The target is ActI ORF3 from Micrococcales, or possibly one domain of it: MVAKIGIKDVWAALVEGSGADDANALLADLESKSFDELGYDSLAVLETGLRLRRETNAEVPDAQIAGAQTAQELVDLINLHLPKSTVEETK

The starting design is an 86-residue minibinder: SVDAVLARFRASLDRQYDAILELVPGPTDRMRRALADLVARSKRIVDEFARAGGATDESVRAFIRQVQREFREALAAILEDNARNR

A model of the two together, with the target as the first chain:
Amino acid sequence: MVAKIGIKDVWAALVEGSGADDANALLADLESKSFDELGYDSLAVLETGLRLRRETNAEVPDAQIAGAQTAQELVDLINLHLPKSTVEETK
Amino acid sequence: SVDAVLARFRASLDRQYDAILELVPGPTDRMRRALADLVARSKRIVDEFARAGGATDESVRAFIRQVQREFREALAAILEDNARNR
């Protein structure tokens, strides 16, 4: 079963690329500020979204990932495109 | 310094060009040209801002955020176009 992601998952993907050690403070910022306000460039956002797409098998286009302005927008995009829950599939 | 911040941002645009072309599957010649044009235009905007002088740390940060926002919007359009023409 593919679980929904949250802003913590966006944070984790960003940290893997940047190596930031103040993770808890950055998590709160991701909940309240845009990628632009936090200083993330288009490459960082794209890498993060493509990693999350790969990890979840979400069918979200590259263009929509690149255009996400906030971590919540990226979460919503990924979750909207997740494969269906497996519990209900056999019925 | 202001000049150092602008120079680092300017240099990052070239790195973004290379990395985006490696991340996106199936880049067309049209996409490569559009992205190169976007990077070139963004660099010219940075150079014009640097020449004007009088920037503060706060005005530089605001400027970079605006250029990054416009870059992101243009990139999304470029990627959408590439998907239609692949």

The site combines an acidic patch (target D36, E37 and D41), a mostly hydrophobic helical face (L43, L46 and L50, with S42 and E47 alongside), and a stretch from D62 to Q69 rich in small residues. Binder helix 1 lies against the leucines, while helix 3 reaches from the acidic patch to target A63 and A66. All structures and binding effects here are computed, and however plausible, none has been measured. Substitutions always refer to the binder, and each candidate is built on and compared with the reference, the best design up to that point.

The first candidate, L75Q/A76L, changes two helix 3 residues that rest on target A66. Carrying it, the binder is predicted to be severely impaired in binding. No reliable bound arrangement emerges. Glutamine makes a hydrophobic contact polar and leucine adds bulk in a close fit, so either could be responsible.

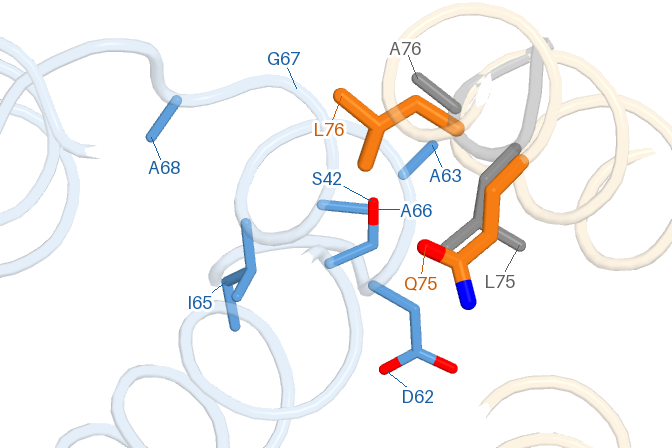
L75Q/A76L laid onto the reference pose near target A63, A66 and G67, with old side chains gray, new ones orange and target residues blue. Each close-up shows one of several predicted models, with close polar atoms joined by dashes; some don't hold up in repeat predictions, and the text doesn't count them.

Q16K/R69N replaces a helix 1 glutamine lying against target D41 and L43, and a helix 3 arginine that grazes target D36 and Q69. The predicted binding outlook is negative. K16 forms a salt bridge with D41 but gives up L43, while N69 only brushes D36. The new ion pair may not repay the lost packing and the removal of a positive charge near D36.

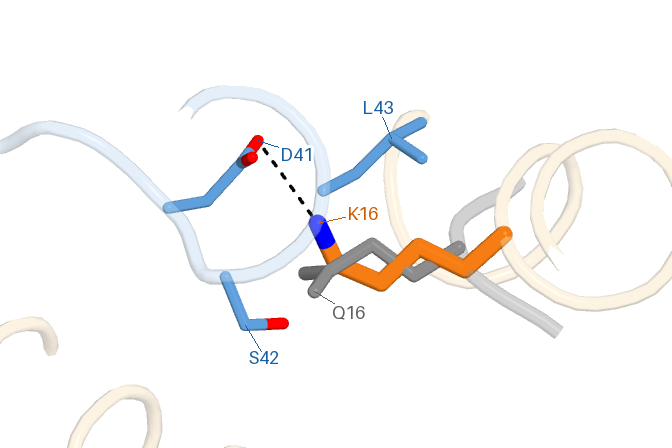
Q16K beside target D41, S42 and L43.

R72I removes a helix 3 arginine that forms a salt bridge with target D36, hydrogen-bonds to the Y40 backbone and lies against A66 and G67. With it in the binder, predicted affinity falls. I72 settles against target L43, L46 and A66, and the binder shifts, with L23 leaving target L46 for R51 and R54. The arginine's polar contacts probably hold the binder in register, which isoleucine cannot do.

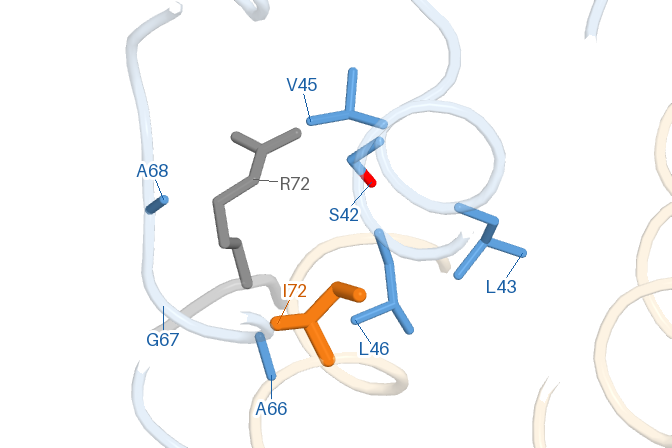
R72I among target L43, L46 and A66.

F71N/R72Y changes that arginine together with its neighbor, a phenylalanine resting on target S42. Compared with the reference, this candidate shows a large predicted loss of affinity. N71 hardly reaches S42, and Y72 lies against target S42 and V45. The binder moves, bringing L75 and L79 onto target L46 while helix 1 loses several contacts. Giving up both the salt bridge and the phenylalanine's packing is a plausible cause.

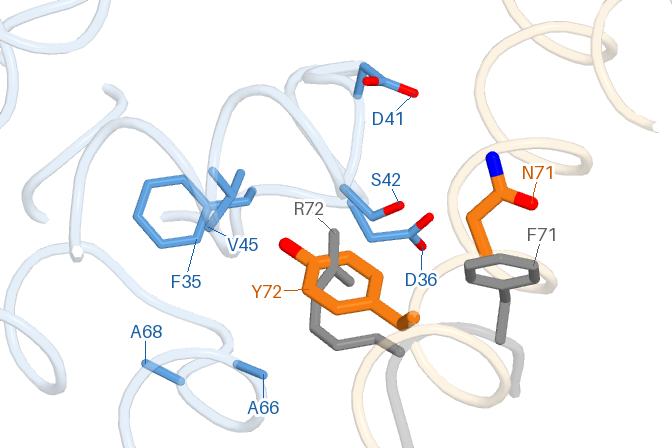
F71N/R72Y near target D36, S42 and V45.

Q68Y/R72F again replaces the arginine that pairs with D36, along with a helix 3 glutamine that skims target D36 and G39 through S42. The computed verdict is strongly detrimental. The binder finds no dependable placement. Neither ring can replace the charge, and two may crowd this polar patch.

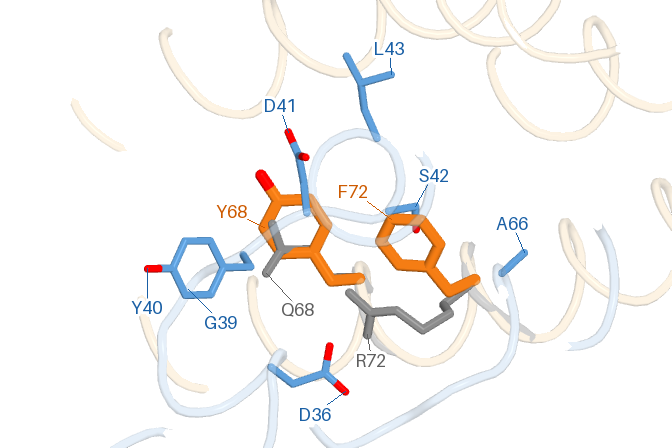
Q68Y/R72F laid onto the reference pose near target D36, Y40, D41 and S42.

Q16R/E73Y alters the glutamine on target D41 and L43, and a helix 3 glutamate in marginal contact with target Q69. Carrying both, the binder is predicted to be about unchanged in binding. In a shifted pose, R16 forms a salt bridge with target E47, hydrogen-bonds to S18 and lies against L43 and A44, while Y73 has no lasting partner. These gains may offset losses elsewhere, including binder F71 on target S42.

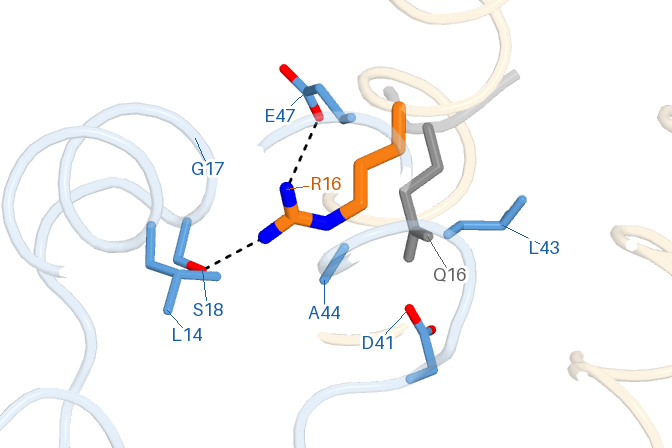
Q16R near target S18, L43, A44 and E47, with the old binder laid onto the new pose.

R72M/A76F changes the arginine bridging to target D36 and the alanine against target A66. The predicted outlook is strongly negative. The model cannot place the binder with confidence. Methionine is long but uncharged, and phenylalanine may be too large for the alanine's space, though the two effects are not separated.

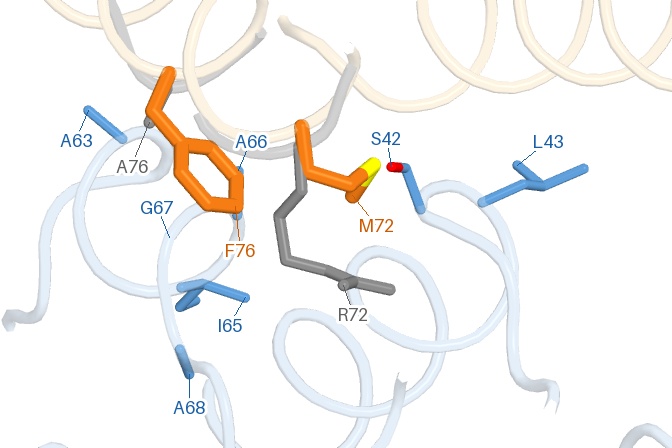
R72M/A76F laid onto the reference pose near target S42, A63, A66 and G67.

F63L changes a helix 3 residue with no stable target contact. With this substitution, predicted affinity rises, and the candidate becomes the reference. L63 also stays clear of the target, and binder R72 loses its contact with target A66. The contacts do not explain the gain, which might come from packing within the binder.

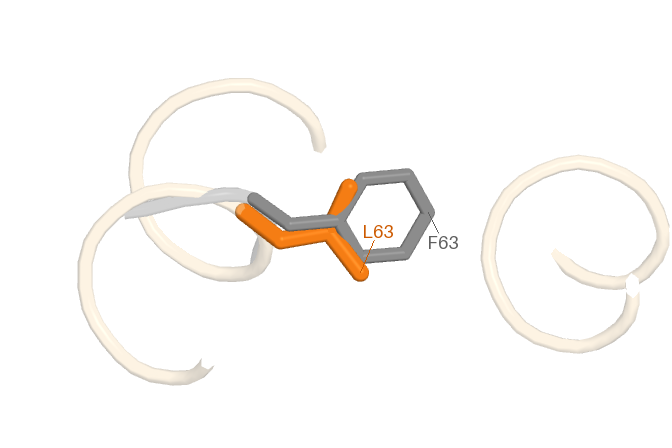
F63L, with no target residue close enough to be drawn.

Q68N/R86Q shortens the glutamine skimming target D36 and G39 through S42, and replaces the terminal arginine, which has no steady partner. Against the reference, it shows a predicted gain in affinity, and both substitutions are carried forward. N68 now packs against target D41, while Q86 stays free. A shorter amide may fit that loop better, although a contribution from R86Q cannot be excluded.

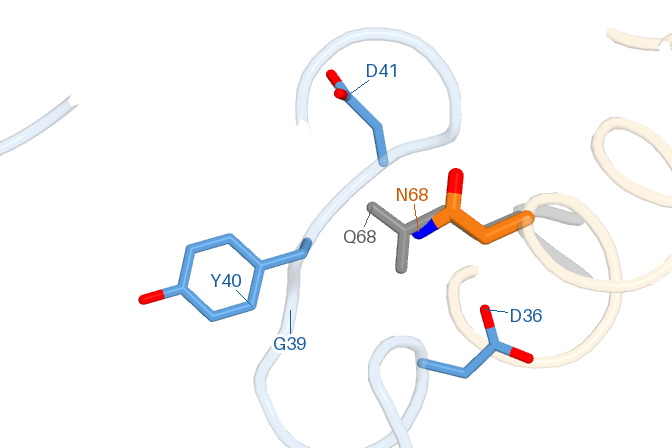
Q68N beside target D36, G39, Y40 and D41.

A34K/Q66R changes positions in binder helices 2 and 3, neither in steady contact with the target. The computed verdict is inconsequential, and the reference stays. The new side chains find no partners either, so their charges are probably too distant from the acidic patch to matter.

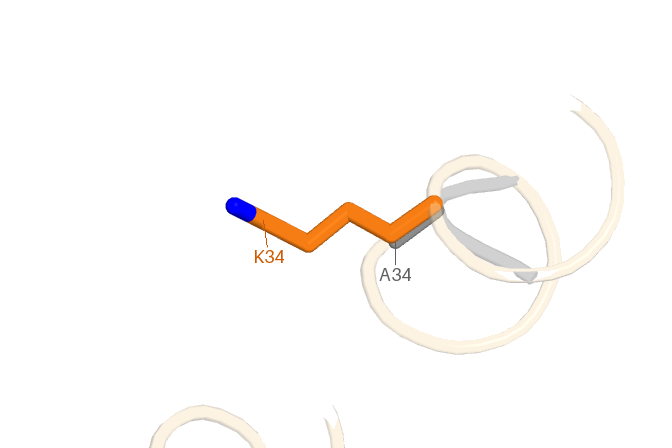
A34K, with no target residue near enough to show.

A19M/E73D replaces a helix 1 alanine on target L43 and the glutamate that, in this reference, hydrogen-bonds to target Q69. Carrying the pair, the binder is expected to bind much as before, and neither is kept. M19 still rests on L43, while D73 only grazes Q69. Either the extra bulk and the hydrogen bond both count for little, or their effects cancel.

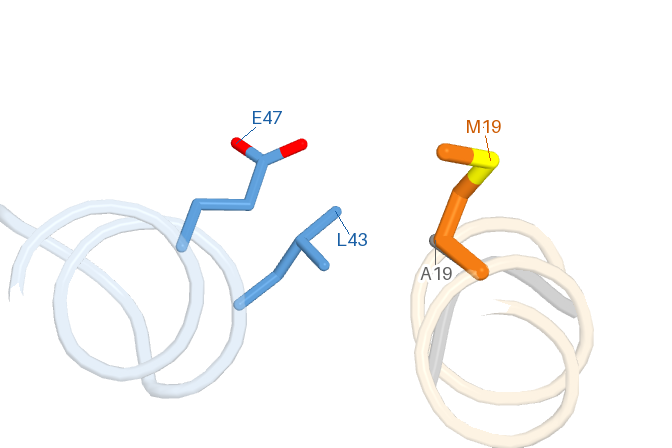
A19M beside target L43 and E47.

V2P sits at the start of helix 1, where the valine has no regular target contact. The predicted outlook is neutral, and it is not retained. P2 also stays off the target, while binder R65 gains a salt bridge with target E37 to no evident benefit. Proline is often tolerated in a helix's first turn, which may apply here.

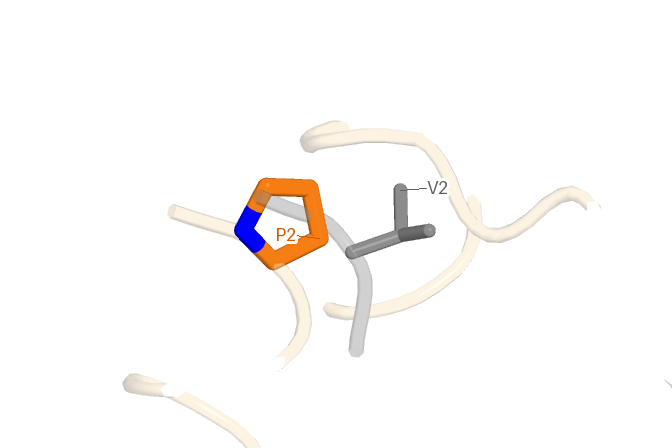
V2P, with no target residue within drawing range.

A19G/E80A trims the alanine on target L43 and a helix 3 glutamate that brushes target A63. When both go into the binder, predicted affinity rises, making this the new reference. G19 and A80 only lightly touch those same partners, so the contacts offer no clear explanation. Removing a negative charge near target D62 could help, as could a closer approach of helix 1, but neither substitution is tested alone.

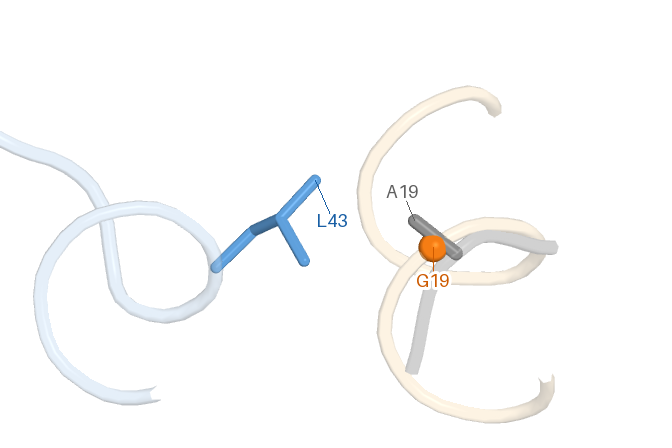
A19G beside target L43.

Q16Y/R69E replaces two residues that are well engaged in this reference. Q16 lies against target D41 and L43 and hydrogen-bonds to the backbone of S42 and L43, while R69 forms a salt bridge with target D36 and a hydrogen bond with target Q69. In comparison, the candidate shows a large predicted loss of affinity. Y16 keeps the packing without the hydrogen bonds, and E69 puts a negative charge beside D36. A backbone hydrogen bond to target S42 also passes from binder R72 to N68. Repulsion and the lost polar contacts probably both contribute.

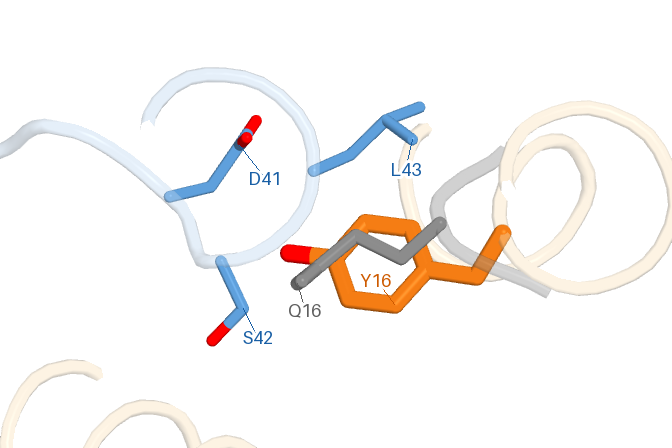
Q16Y beside target D41, S42 and L43.

L23F/R72M changes the helix 1 leucine on target L46, E47 and L50, and the arginine that now bridges to D36, hydrogen-bonds through backbone to S42 and touches G67 and Q69 of the target. The computed verdict is strongly detrimental. F23 trades L46 for L43, and M72 keeps the S42 hydrogen bond but loses the salt bridge. Binder Q16 also loses its bond to the target L43 backbone. Both helices seem less well seated.

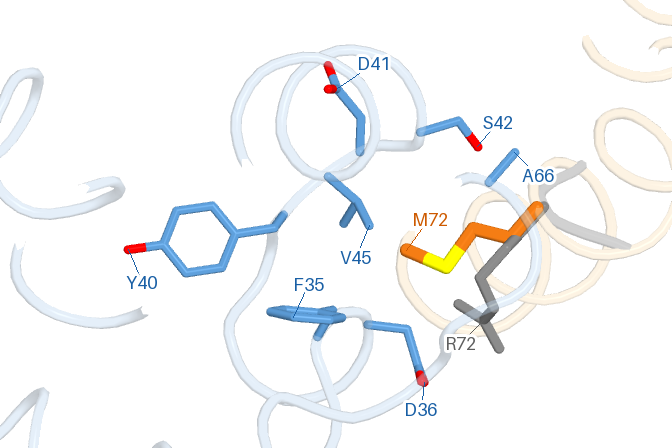
R72M near target D36, Y40, D41 and S42.

L23F alone replaces the leucine on target L46, E47 and L50 while leaving R72 in place. Carrying it, the binder is predicted to be impaired in binding, though less than with the pair. F23 again contacts L43, E47 and L50 but misses L46, suggesting that a flat ring fits this face less well than a branched chain. The milder loss implies that R72M adds its own penalty.

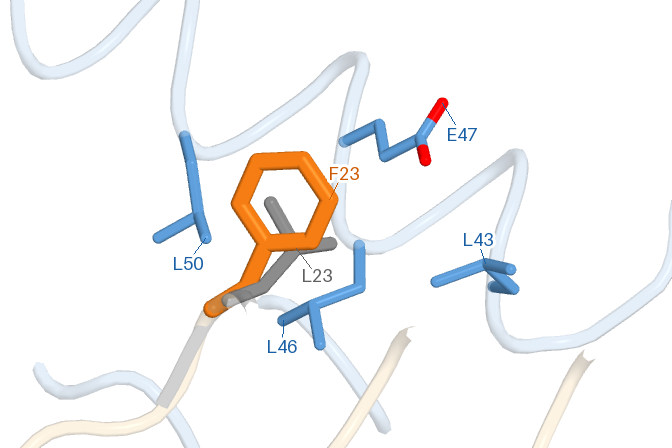
L23F among target L43, L46, E47 and L50.

The best design carries A19G/F63L/Q68N/E80A/R86Q and is predicted to bind far better than the start, with a confidently modelled interface: SVDAVLARFRASLDRQYDGILELVPGPTDRMRRALADLVARSKRIVDEFARAGGATDESVRALIRQVNREFREALAAILADNARNQ

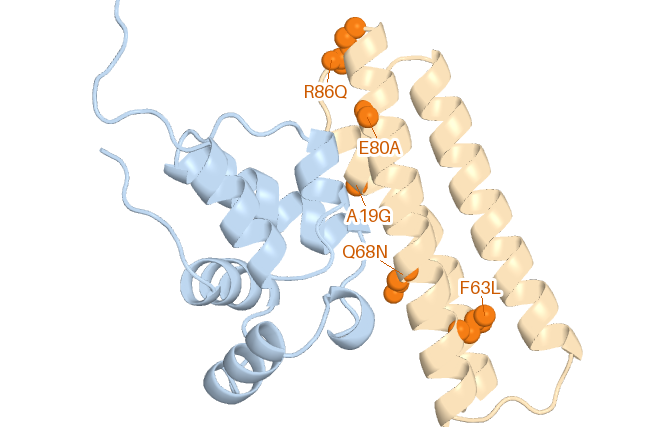
The final complex, with the target pale blue, the binder pale orange and side chains that differ from the start as orange spheres.

The predictions favor a binder that meets target D36 with positive charge and covers the neighboring leucines with aliphatic side chains. R72 has the strongest support, since every candidate replacing it fares worse, including one that changes nothing else. R69 also pairs with D36, and R65 lies against D36 and E37. On helix 1, the favored residues are leucine at 23, I20 against target L46, and a glutamine at 16 that can hydrogen-bond to the target backbone, although arginine there is tolerated alongside E73Y. Binder F71 covers target S42, and L75 and L79 supply hydrophobic contact along target D62, A63 and A66.

On evidence from paired substitutions, the predictions also favor asparagine at binder position 68 and small residues at 19, 76 and 80, though 19 accepts methionine. Leucine at 63 helps for reasons the interface does not reveal. They argue against uncharged replacements at 72 and phenylalanine at 23 and, less certainly, against an acid at 69, polar residues at 71 or 75, and bulk at 68 or 76.